# Shaping a nanobody against a HybE family chaperone

The surface this nanobody covers is a patch of β-strands bordered by helices and loops, with both hydrophobic and polar side chains. It belongs to a HybE family chaperone for [NiFe] hydrogenase assembly from Rhodocyclus tenuis. All structures and binding effects here are computed, and none has been measured.

Target: MPAIGNSPSASPAIAPAAPAVSGALHLHRDNPSTLLEAVFGDVGRQRMAGLPFLNPRLRVEAVDFADWQGHWLGVLITPWAMNLLLLPASEQGWPRLTQGAIRRVAFAAGNYDFVASVDARLGELHTCSLFSPVLEFADQDSARQTARAARIALTTLDDLAAVDTHAAGEISAPLSRRDFLRRAWR

Starting nanobody: DVQLQESGGGSVQAGGSLTLSCTASGLVSGIHDLGWYRQAPGKERELIATIATDGFALYKDSVQGRFIITRDNTGDNTKSTVTLQMNRLKPEDTAVYYCNTIDIWTGKQTWGQGTRVTVSS

Predicted complex (target, then binder):
């Protein structure tokens, strides 16, 4: 056992190692739309009120949350952002991640990076930003139509399959948020 | 736990330029917007510029065209340096300038300590 050496101490956890998973996995046996709207409605009233980047023509709305591969997939509209959300319906096939960890999710339309977030009422969820901010939407109806189109386009193989260009050996976003939405609107 | 370090304040004559810098750490990719606020004596703190992770920027009308916000992300977007280039400064730009993050999901804000900018004459 070498007690003396000039070997530098290894720097553990400098690679993207999976950190310890924390917190219980909160499963959503029922459609999470009402809970999502309650939670983010509260955020809007308590923390976001009065901020200049809010779109006052929008309200919190959960759009088209439905089963996708055994879990909930849908779009959340808020006055400050529009995001794809994945929430667990069961432990089966749900990759446990800690806050801020990233996973790539393969949809029919291409690969998208999701970020893990943990909320006291919602538990662990994985999110992918579509718009931040959302000032370009004229009203709730146009935001909802975009959310619906994105949800449909994501799971459809036809003309919406993006050519994902990945740098060799690097992770890259396959599409900018604006490019994805232009395609979904068409 | 977001941490912010600001630098670059100081005094300058009208028409001059200053660059403010803010290093942010503990960010969550795609969730934290970064920005600059300012507070002039006797006034409320006001947002002057924001920048999203993807570089989309918004400006208050009074600084549009004179101020440029940029963001350089590192560490899987857990760290960022945000820069505010302030050109053609006017005495009414005199204020304490604050770097800010906002979690766009929860609305939680984190503030820097503030850096003073004085524009004389």
């Amino acid at each position: 056992m070498p007690a003396i050496g000039n070997s530098p101490s290894a720097s553990p956890a400098i690679a993207p190692a999976a950190p310890a998973v924390s917190g219980a996995l909160h499963l959503h046996r029922d459609n999470p739309s009402t809970l999502l709207e309650a939670v983010f409605g509260d955020v809007g009233r308590q923390r976001m009120a009065g901020l200049p980047f809010l779109n006052p023509r929008l309200r919190v709305e959960a759009v088209d949350f439905a089963d996708w591969q055994g879990h909930w997939l849908g779009v959340l509209i808020t006055p400050w952002a529009m995001n794809l959300l994945l929430l667990p319906a069961s432990e089966q096939g749900w990759p446990r991640l800690t806050q801020g960890a990233i996973r790539r999710v393969a949809f029919a339309a291409g690969n998208y990076d999701f970020v893990a977030s943990v909320d006291a009422r919602l538990g662990e969820l994985h999110t992918c930003s579509l718009f931040s901010p959302v000032l370009e939407f004229a009203d709730q109806d146009s935001a909802r139509q975009t959310a619906r189109a994105a949800r449909i386009a994501l799971t459809t193989l036809d003309d919406l399959a993006a050519v994902d260009t990945h740098a060799a050996g690097e992770i890259s976003a396959p599409l900018s948020r604006r490019d994805f939405l232009r395609r979904a609107w068409r | 736990d977001v941490q912010l370090q600001e630098s670059g304040g100081g005094s300058v004559q009208a028409g001059g330029s200053l660059t403010l810098s803010c290093t942010a750490s503990g960010l969550v990719s795609g969730i934290h917007d970064l920005g600059w606020y300012r507070q002039a004596p006797g006034k409320e703190r006001e947002l002057i510029a924001t920048i999203a992770t993807d570089g989309f920027a918004l400006y208050k009308d009074s600084v549009q065209g004179r101020f440029i916000i940029t963001r350089d992300n590192t560490g899987d977007n857990t760290k960022s340096t945000v820069t505010l280039q302030m050109n053609r400064l006017k005495p009414e730009d005199t204020a304490v300038y604050y770097c800010n993050t906002i979690d766009i999901w929860t609305g939680k804000q984190t503030w820097g300590q503030g850096t003073r900018v004085t524009v004389s004459s």

Residues are numbered sequentially along each chain, without an antibody numbering scheme. Swaps always belong to the binder, and each candidate is compared with the parent sequence, the best design so far.

## Candidate 1: V28I, I31R, T106W

The starting nanobody has no reliable pose, so the original contacts are unknown. When V28I and I31R in CDR1 and T106W in CDR3 are introduced, the predicted complex is far tighter. W106 packs against target F40, S117, D119 and L125, hydrogen-bonding to S117 and, through its backbone, to R47. I28 meets target G100 and V115, while R31 grazes the strands. The tryptophan is a plausible anchor, though no swap is isolated. All three carry forward.

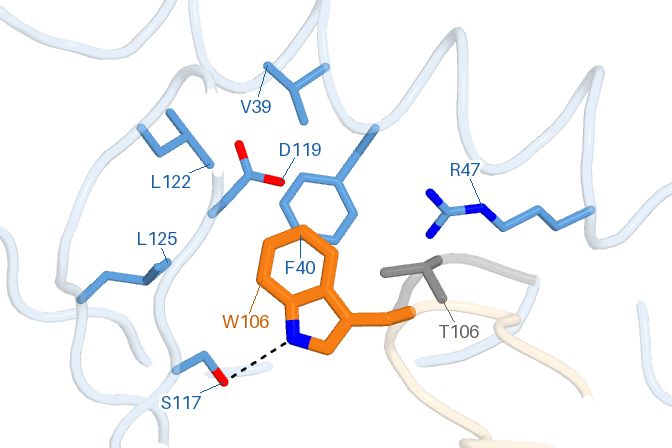
T106W beside target F40, R47, S117, D119 and L125, with the old side chain gray, the new one orange and target residues blue. These views use one predicted model apiece and draw its polar contacts as dashes; a bond that most other predictions lack is treated as absent in the text.

## Candidate 2: W106I

Here W106I is examined, replacing the ring that lies against target F40 and L125. Predicted binding is greatly diminished. Isoleucine only brushes target V43, R47 and M48, and the pose shifts. A short, branched side chain probably cannot fill this broad site.

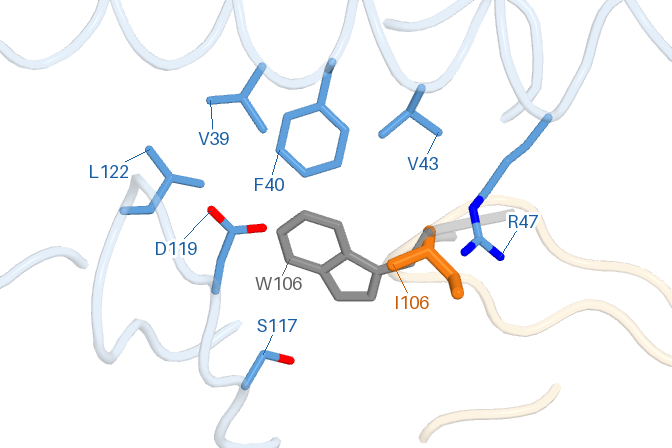
W106I beside target F40, V43, R47 and S117.

## Candidate 3: I28L, D33S, Y59H

I28 rests on target G100 and V115, D33 grazes target R177, and Y59 in CDR2 has no lasting partner. With I28L, D33S and Y59H, predicted binding is about equal to the parent sequence's. L28 loses target V115, and the other new residues touch only lightly. None is kept.

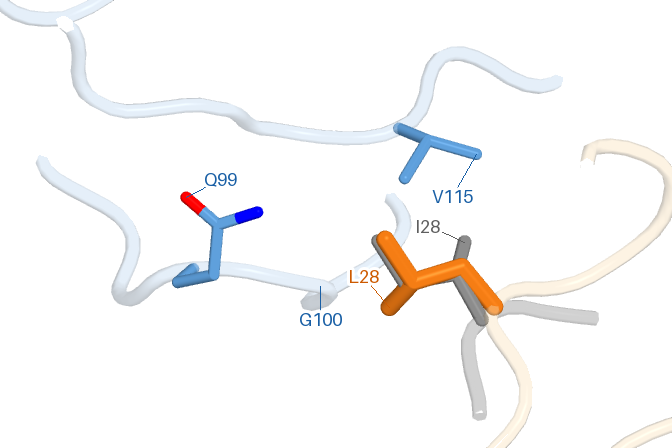
I28L beside target Q99, G100 and V115.

## Candidate 4: D33M, Y59F, W106F

D33 and Y59 make little contact, whereas W106 is well seated against target F40. When D33M, Y59F and W106F are introduced, the modelled complex is essentially no different. In a shifted pose, F106 still packs on target F40, S117 and D119, and M33 reaches target F53. An aromatic ring may suffice at 106, although M33 could be masking a cost. The parent sequence stays.

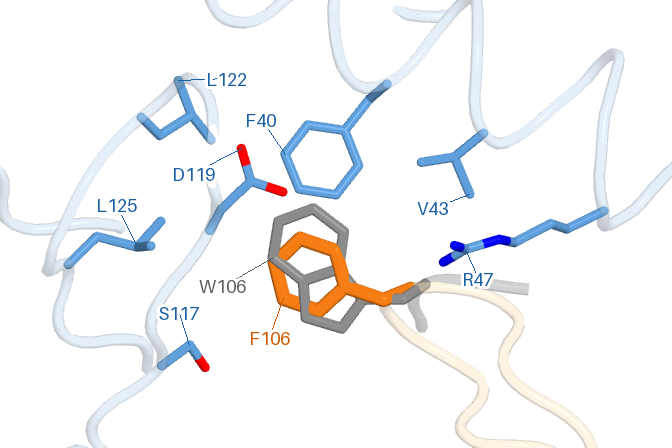
W106F beside target F40, S117, D119 and L125.

## Candidate 5: R31H

Here R31H is examined, at a position that skims target V115, S117 and T127. Predicted binding is diminished, even though histidine packs on V115. Arginine's reach or charge may matter, but the contacts do not show how.

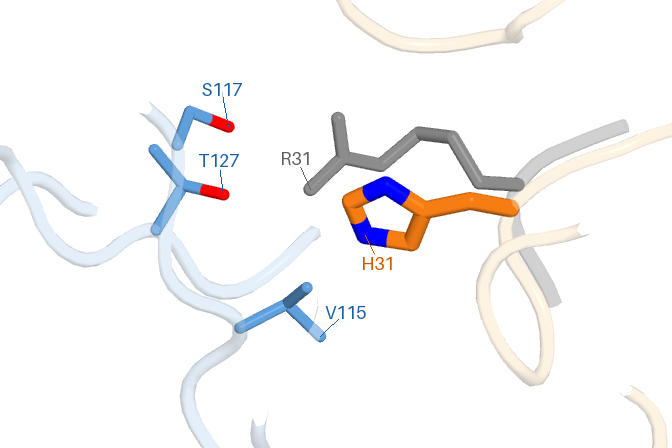
R31H beside target V115, S117 and T127.

## Candidate 6: R31T, Y59N, I102V

R31 skims the target strands, Y59 is free, and binder I102 in CDR3 grazes target L51. With R31T, Y59N and I102V, predicted binding comes out weaker than for the parent sequence. T31 has no lasting contact and the others change little, which points tentatively to the lost arginine.

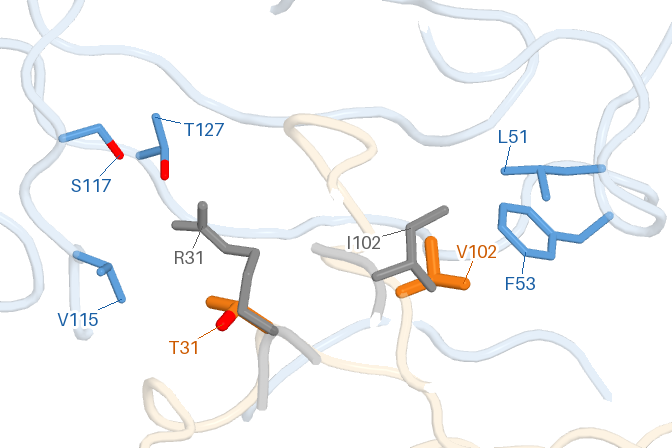
R31T and I102V near target L51, F53, V115 and T127.

## Candidate 7: I28H, L58I, I102V

I28 lies on target G100 and V115, L58 has no regular partner, and binder I102 grazes target L51. When I28H, L58I and I102V are introduced, the predicted complex is weaker. The pose moves and I58 gains target P52 and F53, but H28 merely brushes target Q99. Lost hydrophobic packing at 28 may outweigh the gain.

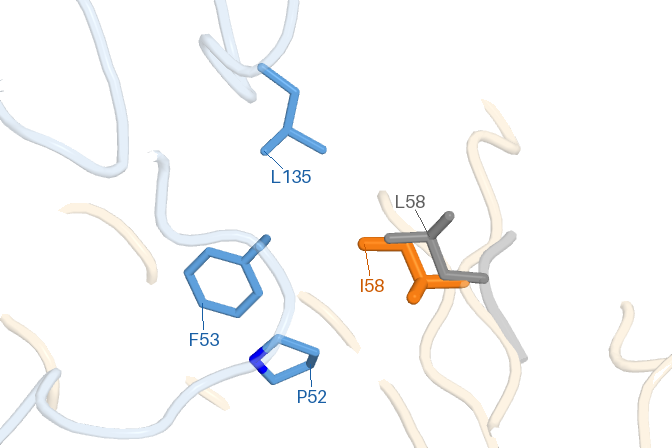
L58I beside target P52, F53 and L135, with the old binder laid onto the new pose.

## Candidate 8: I104Y

Here I104Y is examined in CDR3, where isoleucine lightly touches target M48, W80, S132 and R177. Predicted binding is enhanced. As the pose adjusts, Y104 packs against target A81, S132 and P133 and hydrogen-bonds through its backbone to W80. The larger ring likely fills space that isoleucine leaves open. This becomes the parent sequence.

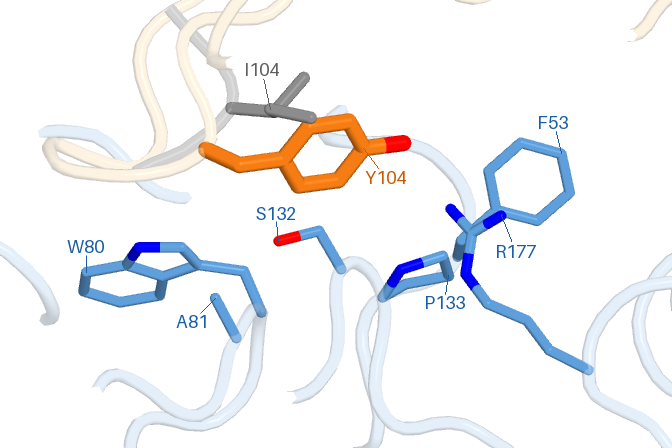
I104Y beside target W80, A81, S132 and P133.

## Candidate 9: R31V, L58F, Y59D

R31 now grazes target S117, L58 packs on target L181, R182 and W185, and Y59 brushes that tryptophan. With R31V, L58F and Y59D, predicted binding comes out weaker. The pose shifts and V31 meets target S132, but F58 retains only W185, and binder D54 loses a salt bridge to target R178. A looser hold on this segment may be responsible.

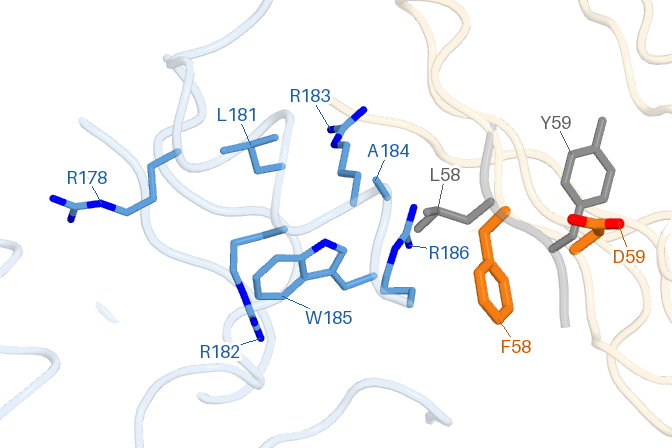
L58F and Y59D beside target L181, R182 and W185.

## Candidate 10: S29P, F56Y, Y104F

S29 grazes target I102 and V115, F56 packs on target R178 and R182, and Y104 lies against target A81, S132 and P133. When S29P, F56Y and Y104F are introduced, the predicted complex is far weaker. F104 packs on target F53 instead, Y56 loses R182, and P29 presses on target I102. Either the missing hydroxyl at 104 or a proline constraining CDR1 could contribute.

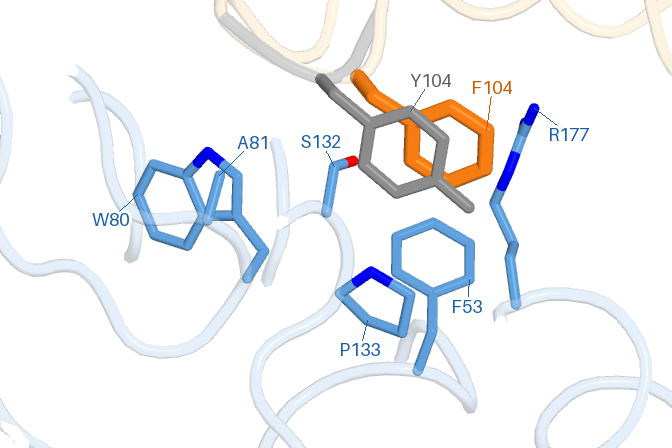
Y104F beside target F53, W80, A81, S132 and P133.

## Candidate 11: G30D, D33T, W105F

Here G30D, D33T and W105F are examined. G30 and D33 lack stable contacts, while W105 fills a site that includes target F40, L76, N83, L85, L125 and T127. Predicted binding is enhanced. F105 keeps most of that packing in a shifted pose, T33 meets target F53, and D30's backbone hydrogen-bonds to target S129. R31 gains a hydrogen bond to target T127. The smaller ring may let CDR1 settle closer, but credit cannot be divided. All three carry forward.

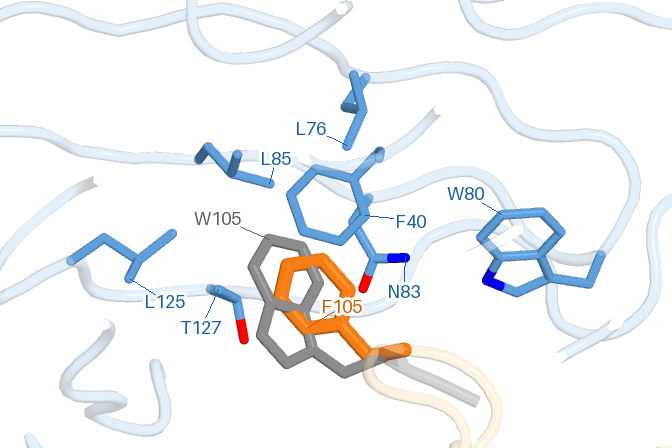
W105F beside target F40, N83, L85, L125 and T127.

## Candidate 12: D30H, R31K, Y104H

D30 and R31 bond to target S129 and T127, while Y104 now packs on target M48, F53 and W80 and bonds to the backbone of P52. With D30H, R31K and Y104H, predicted binding comes out weaker. The pose moves and all three bonds disappear. H104 finds target S132, apparently too little compensation, and lysine's charge does not preserve arginine's bond.

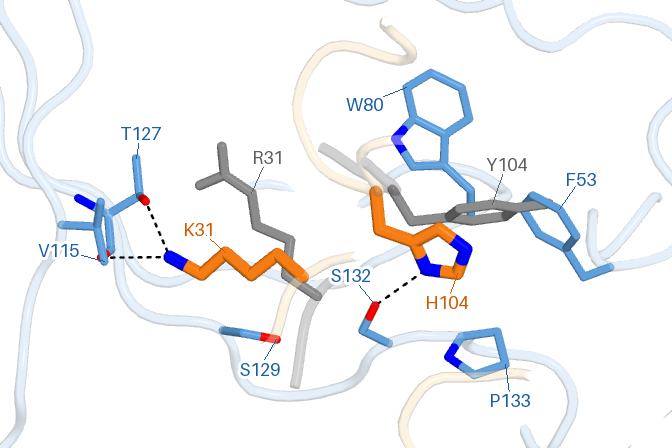
Y104H and R31K near target F53, W80, T127, S129 and S132.

## Candidate 13: T53A, D54S, F56V

In CDR2, binder T53 hydrogen-bonds to the backbone of target S132, D54 grazes target S132 and P133, and F56 packs on target F53 and L135. When T53A, D54S and F56V are introduced, the predicted complex is tighter. A53 gives up that bond, but the backbones of S54 and R31 both bond to S132, and V56 keeps target F53. Smaller side chains probably allow a closer approach. All three carry forward.

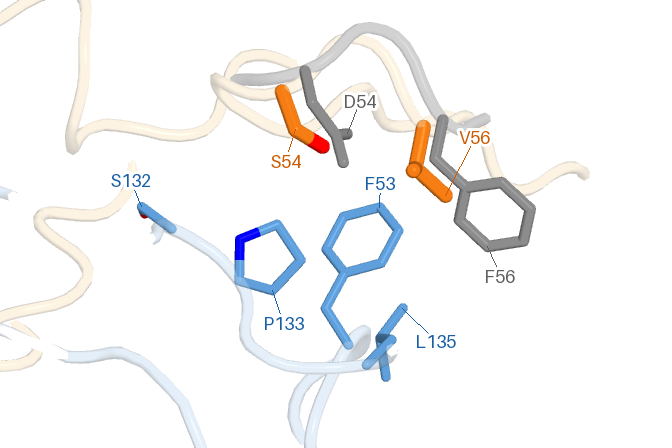
D54S and F56V beside target F53, S132, P133 and L135.

## Candidate 14: G107R

Here G107R is examined in CDR3, where glycine brushes target R47 and M48. Predicted binding is greatly diminished. Arginine adds contacts with target V43, G44, R47, L51 and W80, yet S54 loses its backbone bond and Y104 leaves target M48. Crowding, or positive charge beside target R47, may cost more than the new contacts return.

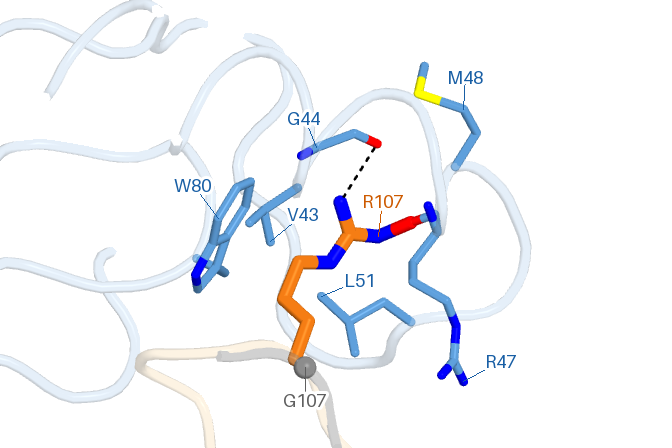
G107R beside target V43, G44, R47, L51 and W80.

## Candidate 15: I28L, S54K, Y104V

I28 touches target V115, S54 bonds to target S132, and Y104 packs on target M48, F53 and W80. With I28L, S54K and Y104V, predicted binding comes out far weaker. L28 keeps its contact, but K54 turns to target W185 and R186, and V104 retains only a backbone bond to W80. Losing the ring's packing, along with the backbone bonds of binder residues 30, 31 and 54, is a likely explanation.

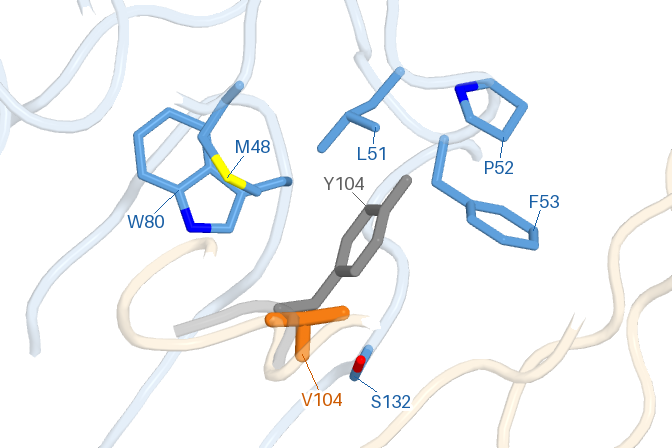
Y104V beside target M48, P52, F53 and W80.

## Candidate 16: S29T

S29 has no persistent contact with the target. When S29T is introduced, the predicted complex is weaker. Threonine makes none either, but I28 loses its packing and D30 and S54 lose backbone bonds. The branched side chain may reshape CDR1.

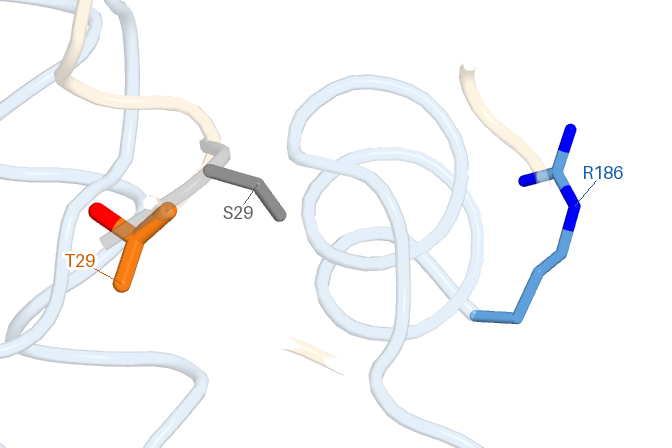
S29T near target R186.

## Candidate 17: I28L, R31Q, T50Q

Here I28L, R31Q and T50Q are examined. I28 touches target V115, R31 bonds to target T127 and S132, and T50 packs on target P52 and F53. Predicted binding is diminished. Q50 keeps its partners, but L28 loses contact and Q31 trades both bonds for one to target N83, probably loosening CDR1.

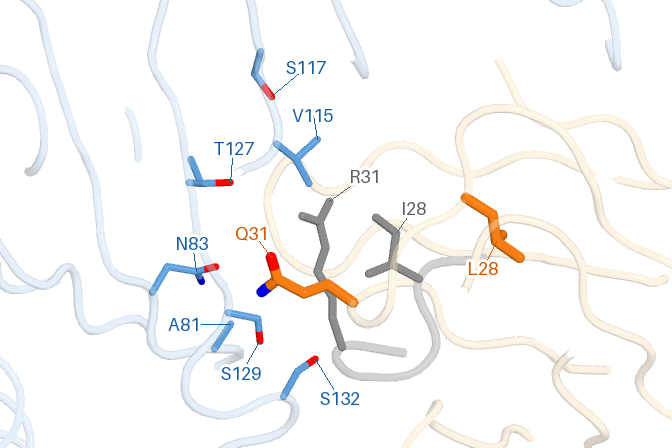
R31Q and I28L near target N83, V115, T127 and S132.

## What this target wants from a binder

Candidate 13 is the best design, with a confidently modelled interface and far stronger predicted binding than the start.

Final nanobody: DVQLQESGGGSVQAGGSLTLSCTASGLISDRHTLGWYRQAPGKERELIATIAASGVALYKDSVQGRFIITRDNTGDNTKSTVTLQMNRLKPEDTAVYYCNTIDYFWGKQTWGQGTRVTVSS

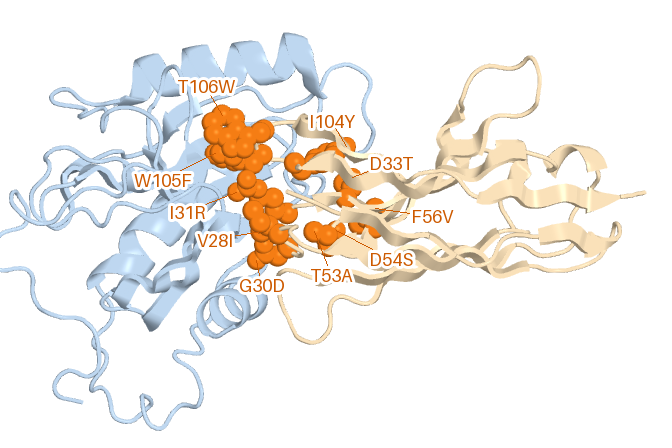
The final complex, with the target pale blue, the binder pale orange and side chains that differ from the start as orange spheres.

The predictions favor three consecutive aromatic residues in CDR3. Y104 packs against target M48, F53 and W80, while F105 and W106 cover the patch around target F40 and L125. Tyrosine at 104 and a large ring at 106 have the clearest support.

In CDR1, they favor hydrophobic I28 against target V115, D30 bonding to target S129 and forming a salt bridge with R186, and R31 reaching target T127. Every candidate that replaces this arginine is predicted to bind less well, though only histidine is tried alone. Compact residues at binder positions 33, 50, 52, 54 and 56 suit the target loops around F53 and S132.

The predictions argue against small aliphatic residues at 104 or 106, arginine in place of G107, and threonine in place of S29. Added contacts appear to help only when the surrounding packing and backbone bonds can accommodate them.